# Minibinder substitutions against a Clonostachys carboxymuconolactone decarboxylase-like protein

The target was a carboxymuconolactone decarboxylase-like domain-containing protein from Clonostachys.

Target sequence: MSDDKLTTGARLALEFFGAEPLQKIGADARDDLPNSIGREYIAEVCFSSYDRPGLEFRERLMINIAMLVALNRAPELRLHIWAGLKNGLTEEQICEIIRHTMIYCGVPAGRDALRIASDIFHERKQAAEKSSGKERL

Starting binder: SSSAEDQVKELAEAYMKEVKEEKKNGKGKSSKEIKQLARDFFYVLRVLLPSKNRKKLSSSIKKLIFALFKKFLKSN

The predicted pose of the binder on its target:
């Protein structure tokens, strides 16, 4: 029943986040009950829903980033900002999304989110430089 | 091929596409690098597949994954 949704959701999650973030999460996380429960929802439930028409990854990411700022979910916000850059949001657009949340969610939440965005922008630039480092060496 | 084989092939192909997008000059990677790529893919599967689905990954499916990655990196 759910194998088609599971495979579709897993593929979409991989396309949404990319290989590197997921590999790091898998390598760092224990393979135990708490982590297993979360994984049951990621592909089959959450990301299979991304197969619905009407919103592309980019549009969904704008919504997700705004909600995660409001919910103050820093670890998840980091992942979705990274995914935003992967899926065509510019640094300027991500900052504008966060700025927009400030008028509804308050300046402190937005400043925390901007600090997270700054960290992710730096980390992504460093990762890109290391990936092309073979040309330097 | 089994349902588990088809699932893993689809995810392996998606994974290889993402690795290519994230990295450059994938040609000519050593056997050690192929093993690391496969290990990283299994870490991804730990995030994306529930335990019961991962238990269906027999040694033959794991060998299939390794062969696919070896072929991918050679053919480029």
């Amino acid at each position: 029943m759910s194998d088609d949704k599971l495979t579709t959701g897993a593929r979409l999650a991989l396309e949404f986040f990319g290989a590197e973030p997921l590999q790091k999460i898998g390598a760092d996380a224990r393979d135990d009950l708490p982590n297993s429960i979360g994984r049951e929802y990621i592909a089959e439930v959450c990301f299979s829903s991304y197969d619905r028409p009407g919103l592309e990854f980019r549009e969904r990411l704008m919504i997700n980033i705004a909600m995660l700022v409001a919910l103050n979910r820093a670890p998840e916000l980091r992942l979705h900002i990274w995914a935003g850059l992967k899926n065509g949001l510019t640094e300027e657009q991500i900052c504008e999304i966060i700025r927009h949340t400030m008028i509804y969610c308050g300046v402190p939440a937005g400043r925390d989110a901007l600090r997270i965005a700054s960290d992710i922008f730096h980390e992504r630039k460093q990762a890109a430089e290391k990936s092309s480092g073979k040309e330097r060496l | 091929s089994s349902s588990a084989e088809d699932q893993v092939k689809e995810l392996a192909e998606a994974y290889m596409k993402e690795v290519k997008e994230e990295k450059k000059n994938g040609k000519g990677k050593s056997s050690k690098e192929i093993k690391q790529l496969a290990r990283d893919f299994f870490y991804v599967l730990r995030v994306l597949l529930p335990s019961k689905n991962r238990k269906k990954l027999s040694s033959s499916i794991k060998k299939l994954i390794f062969a696919l990655f070896k072929k991918f990196l050679k053919s480029n």

All structures here were predicted, and every binding outcome was computed from them rather than measured.

## Trial 1: S3K and V47A

Binder Ser3 grazed target Asp3, while Val47, in the binder's second helix, rested against target Leu22 and Ile25. The pair plainly underperformed the starting design in silico. Lys3 found no lasting partner. Ala47 kept valine's neighbours, but its smaller side chain probably covered them less well.

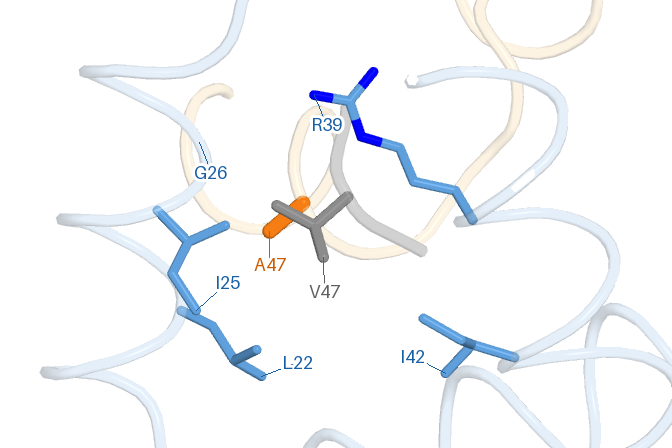
V47A (old side chain gray, new orange) beside target Leu22 and Ile25 (blue). Here and below, any dashes link polar atoms that lie close in one sampled model; the text follows the consensus of the predictions, so the two can differ.

## Trial 2: Q7M and R46H

Gln7, in the binder's first helix, hydrogen-bonded to target Thr7, and Arg46 to the target backbone at Gly26, Ala29 and Arg39. Computed binding fell sharply. The binder could not be placed reliably, perhaps because both substitutions reduced its capacity for hydrogen bonding.

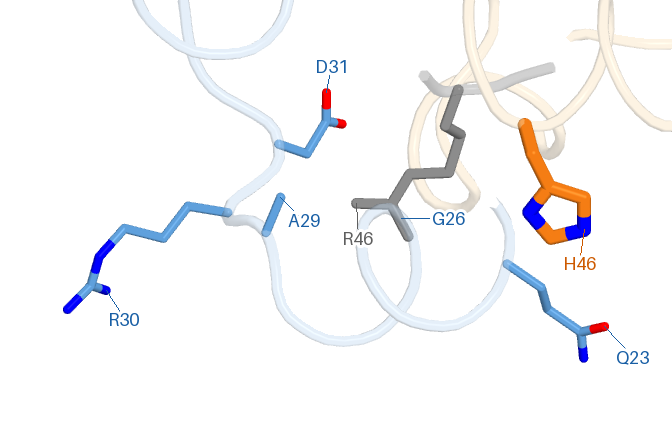
R46H near target Gly26, Ala29 and Asp31.

## Trial 3: L11Q and V47T

Binder Leu11 lay against target Ala10 and Arg11, and Val47 against target Leu22 and Ile25. The predicted loss was large, leaving the docking uncertain. Both substitutions put polar groups into largely nonpolar contacts, where shedding water was probably costly.

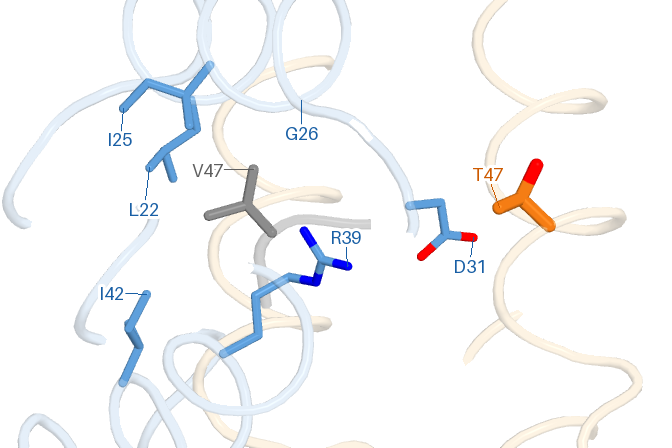
V47T overlaid on the earlier pose, with target Leu22 and Ile25.

## Trial 4: R46L, L48Y and P50K

Besides binder Arg46, with its backbone bonds, this trial changed Leu48, which touched target Ala10 and Leu22, and the loop residue Pro50, which touched target Leu6 and Glu40. The variant scored far below the running best. No dependable complex emerged. Leucine lacks arginine's hydrogen-bond donors and tyrosine may have been too bulky, but the effects were inseparable.

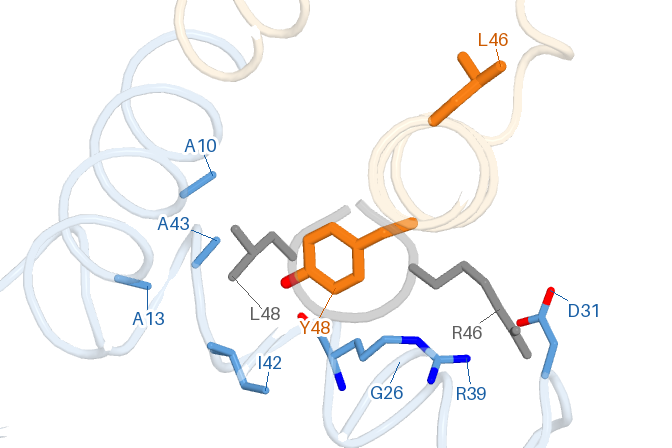
L48Y and R46L overlaid on the earlier pose, with target Ala10, Gly26 and Arg39.

## Trial 5: E18D, E22N and V44I

Binder Glu18 touched target Leu14 and formed a salt bridge with target Lys86. Glu22 hydrogen-bonded to the target backbone at Ala19 and Glu20, and Val44 met target Leu22 and Gln23. Together the substitutions were predicted to be severely damaging. With no credible binding mode, one can only suspect that the shortened side chains fell short or isoleucine crowded its site.

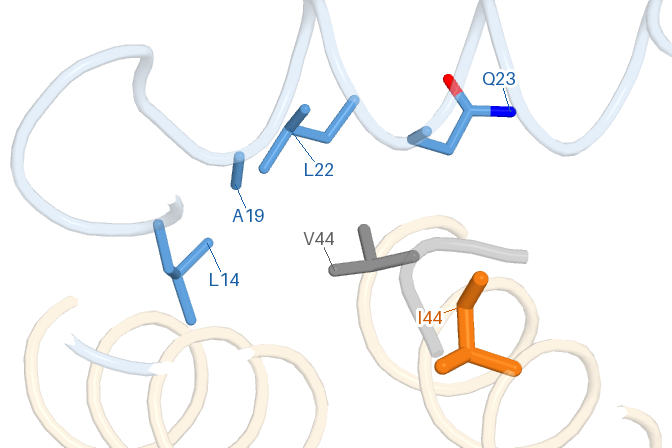
V44I overlaid on the earlier pose, with target Leu22 and Gln23.

## Trial 6: K23I, D40N and R46K

Binder Lys23 had no persistent contact, Asp40 touched target Gln23, and Arg46 bonded to the target backbone. The combination was predicted to be tolerated, and the running best stayed. Ile23 remained unengaged and Asn40 still met target Gln23. Lys46 kept the bonds to target Gly26 and Ala29, suggesting that another long, positive donor could serve.

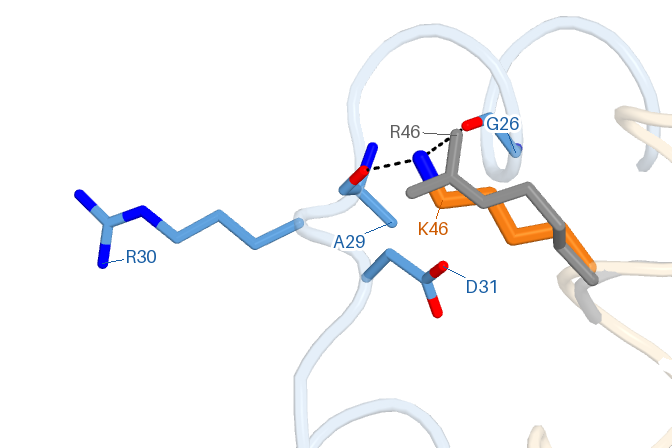
R46K with target Gly26, Ala29 and Asp31.

## Trial 7: E18D and L48N

Binder Glu18 paired with target Lys86, and Leu48 covered target Ala10 and Leu22. Computed binding dropped steeply, and the binder's position became unclear. Aspartate shortened the acid's reach and asparagine made a hydrophobic contact polar; either could have been responsible.

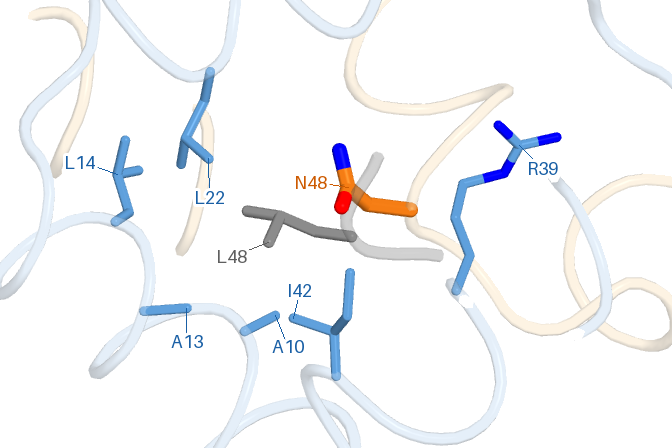
L48N overlaid on the earlier pose, with target Ala10 and Leu22.

## Trial 8: E18R and V47A

The binder's partner for target Lys86, Glu18, was reversed in charge, and Val47 was trimmed beside target Leu22 and Ile25. This variant underperformed badly in silico. Arg18 bonded to the backbone of target Glu15, while binder Glu22 took over Lys86 and gave up target Ala19 and Glu20. Placing a positive charge near a lysine probably drove that rearrangement.

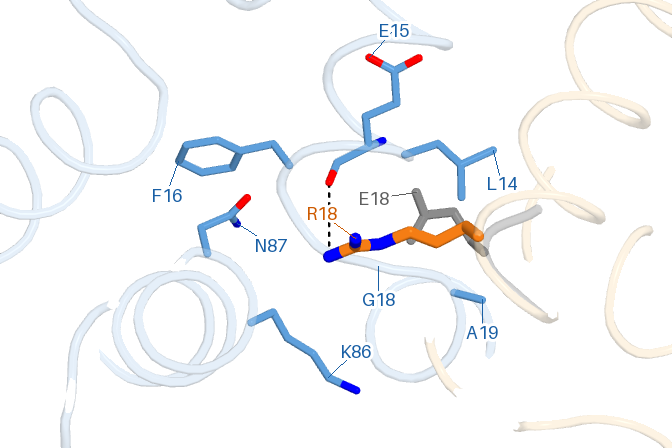
E18R with target Glu15, Gly18 and Lys86.

## Trial 9: V47Q and P50Y

Binder Val47 sat against target Leu22 and Ile25, and Pro50 against target Leu6 and Glu40. A large predicted loss followed, without a trustworthy docked structure. Glutamine was probably too polar for valine's site, and replacing proline may have loosened the loop.

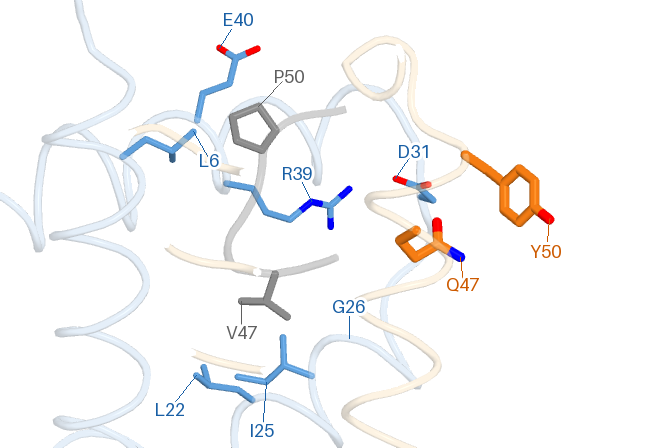
V47Q and P50Y overlaid on the earlier pose, with target Leu6, Leu22 and Ile25.

## Trial 10: E10D, L11W and V47P

Binder Glu10 formed a salt bridge with target Arg11, Leu11 touched target Ala10 and Arg11, and Val47 touched target Leu22 and Ile25. The design scored far below the running best. Its placement was unresolved; proline could have distorted the second helix, and tryptophan may not have fitted.

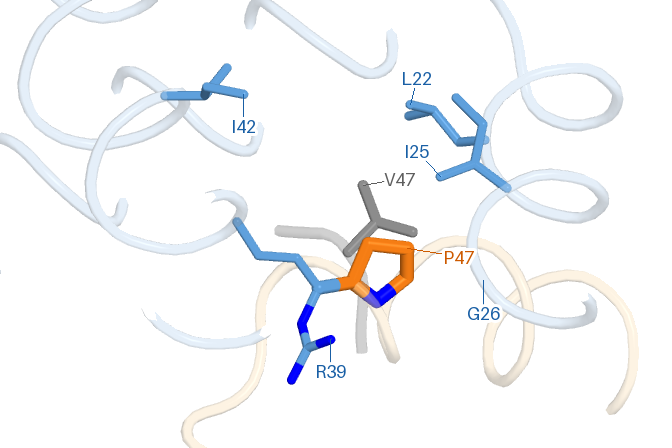
V47P with target Leu22 and Ile25.

## Trial 11: E10Y and V44R

Binder Glu10 engaged target Thr7 and Arg11, while Val44 nestled against target Leu22 and Gln23. The pair was predicted to be heavily damaging. No convincing complex formed in the model, plausibly because one substitution removed a salt bridge and the other put a large charged group against leucine.

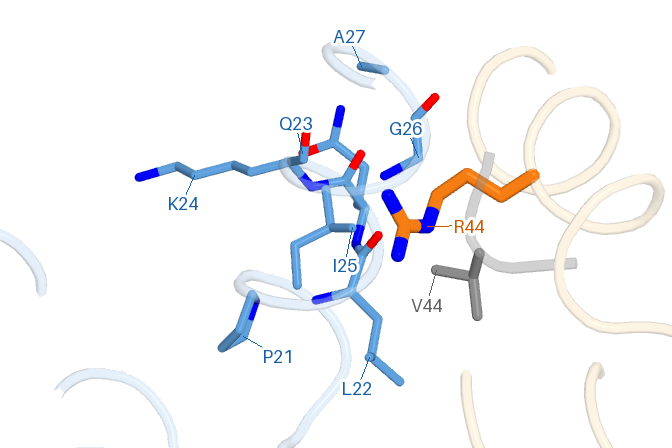
V44R overlaid on the earlier pose, with target Leu22 and Gln23.

## Trial 12: A4F and Y43N

Binder Ala4 had no regular partner, and Tyr43 lay along target Gln23, Gly26 and Ala27. The result was a clear predicted gain, and this became the running best. Phe4 made no lasting contact, Asn43 kept tyrosine's neighbours, and binder Gln7 switched its hydrogen bond from target Thr7 to Asp4. The aromatic ring at 43 seemed dispensable, but these contacts did not explain the gain.

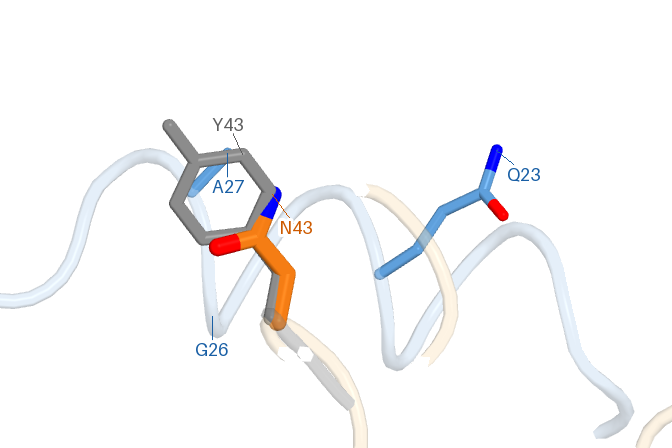
Y43N with target Gln23, Gly26 and Ala27.

## Trial 13: G26L, D40F and L48E

The binder's loop residue Gly26 brushed target Ala128 and Ser131, Asp40 touched target Gln23, and Leu48 met target Ala10 and Leu22. Computed binding went down markedly. Leu26 lost touch with the target, and Phe40 stayed at target Gln23. Glu48 kept leucine's nonpolar neighbours, so burying its charge was a likely cost.

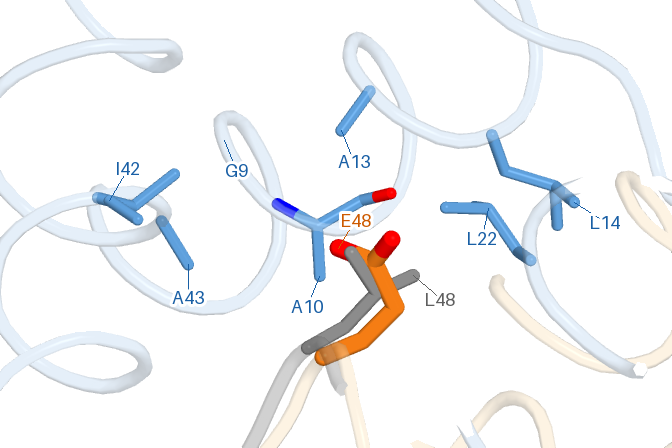
L48E with target Ala10, Leu14 and Leu22.

## Trial 14: Q7R, K27T and S51K

Binder Gln7 bonded to target Asp4 and touched Thr7, Lys27 had no stable contact, and Ser51 skimmed target Asp31 and Ser36. The variant plainly outperformed the running best in silico and replaced it. Arg7 formed a salt bridge with target Asp3, Thr27 met target Arg124, and Lys51 only grazed target Asp31. Binder Gly26 also gained a backbone hydrogen bond with target Ala128. Both the charge pairing and the closer loop may have helped.

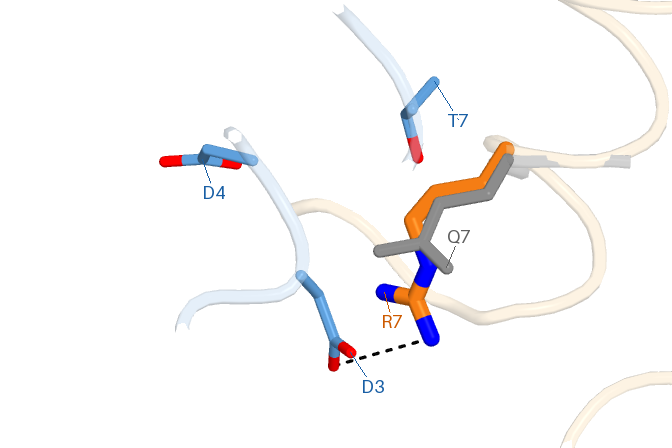
Q7R with target Asp3, Asp4 and Thr7.

## Trial 15: S3K, V47A and K52R

Binder Ser3 and Lys52 had no sustained contacts, and Val47 still met target Leu22 and Ile25. The design scored level with the running best, which was retained. Lys3 brushed target Asp4, Ala47 kept its neighbours, and Arg52 formed a salt bridge with target Glu40. That bridge, or new contacts from binder Phe4, may have offset the smaller side chain at 47.

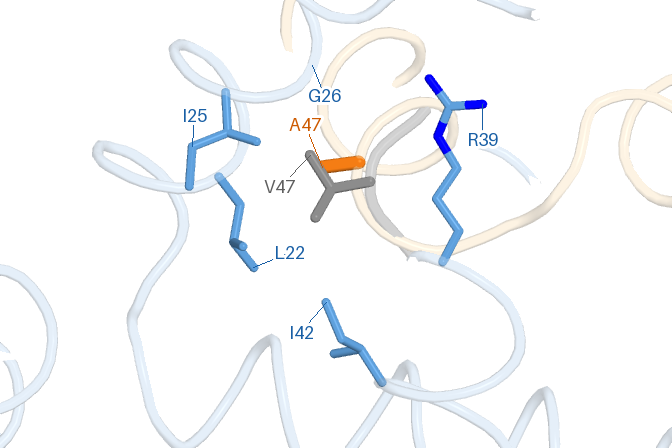
V47A with target Leu22, Ile25 and Ile42.

## Trial 16: Y15F and S30A

Binder Tyr15 leaned on target Ala19, while Ser30 had no consistent target contact. Removing both hydroxyls brought a large predicted loss and an unreliable docking. Tyr15 had hydrogen-bonded to target Gln23 in some variants, but the running best's contacts did not account for such a drop.

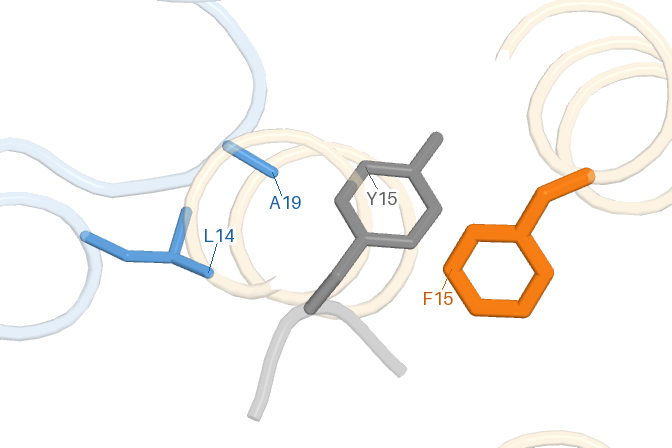
Y15F overlaid on the earlier pose, with target Leu14 and Ala19.

## Trial 17: E18N and R46H

Binder Glu18 paired with target Lys86, and Arg46 now supplemented its backbone bonds with a salt bridge to target Asp31. The variant scored plainly below the running best. Asn18 hydrogen-bonded to target Lys86 but left Leu14, while His46 kept the bond to target Gly26 and lost the one to Ala29. Both salt bridges disappeared, suggesting that charge and reach mattered.

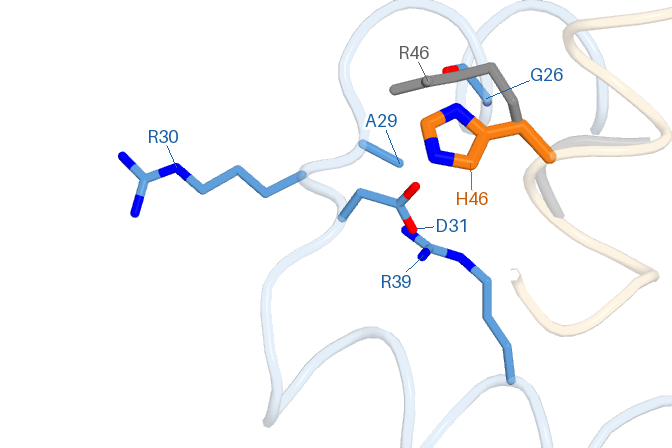
R46H with target Gly26, Ala29 and Asp31.

## Trial 18: Y15F, V47A and L68E

Binder Tyr15 touched target Ala19, Val47 touched target Leu22 and Ile25, and Leu68, in the fourth helix, had no lasting target contact. The set was predicted to be strongly damaging. The binder shifted: Glu68 met target Ala19, Phe15 disengaged, and the Glu10 bridge to target Arg11 broke. Y15F was again a suspect, though a charge at 68 could have disturbed the binder's fold.

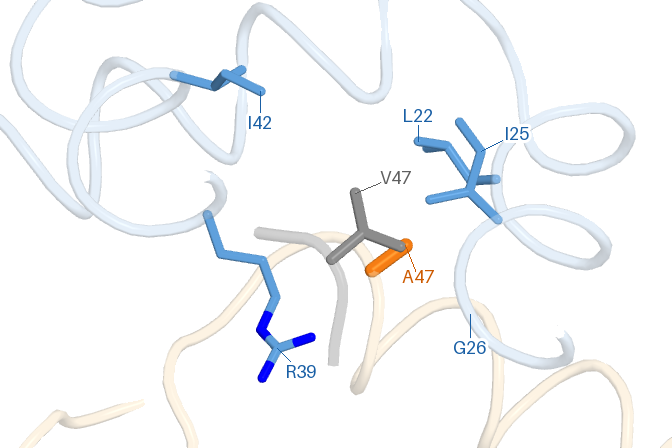
V47A with target Leu22, Ile25 and Arg39.

## Trial 19: E10M, K29R and R54L

Binder Glu10 and Arg54 formed salt bridges with target Arg11 and Asp31 respectively, and Lys29 grazed target Glu20. Computed binding was essentially unchanged, so the running best stood. Both bridges vanished, while Arg29 hydrogen-bonded to target Glu20 and Gln23. Those bonds may have compensated, as may removing the repulsion between binder Arg54 and target Arg39.

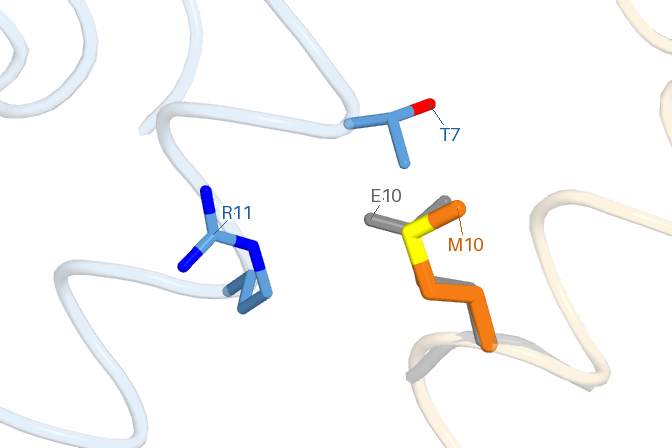
E10M with target Thr7 and Arg11.

## The overall best

The design from trial 14 finished best, carrying A4F, Q7R, K27T, Y43N and S51K. It outperformed the start in silico, with a confidently predicted interface.

Final binder: SSSFEDRVKELAEAYMKEVKEEKKNGTGKSSKEIKQLARDFFNVLRVLLPKKNRKKLSSSIKKLIFALFKKFLKSN

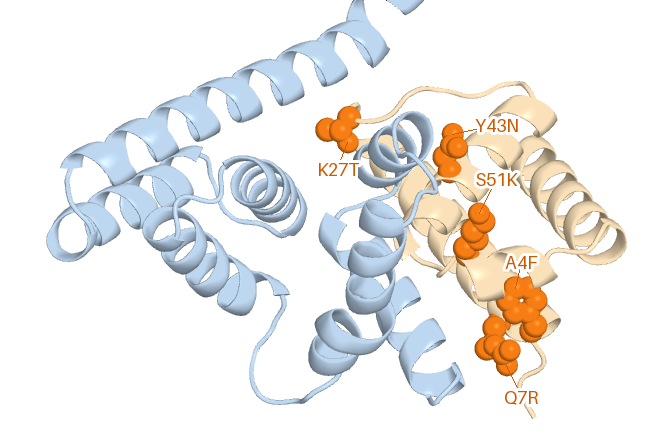
The final complex, with the target pale blue, the binder pale orange and the substituted side chains as orange spheres.

## What this target wants

Substitutions always came in groups, so these preferences are inferences. The predictions favor a nonpolar centre, with binder Leu11, Val44, Val47 and Leu48 over target Ala10, Leu22 and Ile25, and Pro50 against target Leu6. Polar, charged or bulkier replacements there accompanied large predicted losses. Alanine at 47 was tolerated in only one combination.

Around that centre, they favor long, charged binder side chains: glutamate at 18 for target Lys86, arginine or possibly lysine at 46 for the target backbone at Gly26 and Ala29, and arginine at 7 for target Asp3. They also support keeping binder Tyr15, and Gly26 with Thr27 near target Arg124 and Ala128. Binder position 43 needed no aromatic ring, and the salt bridges from 10 and 54 appeared replaceable. The predictions argue against burying charge in the centre, putting proline in the second helix, or shortening or reversing the acid at 18.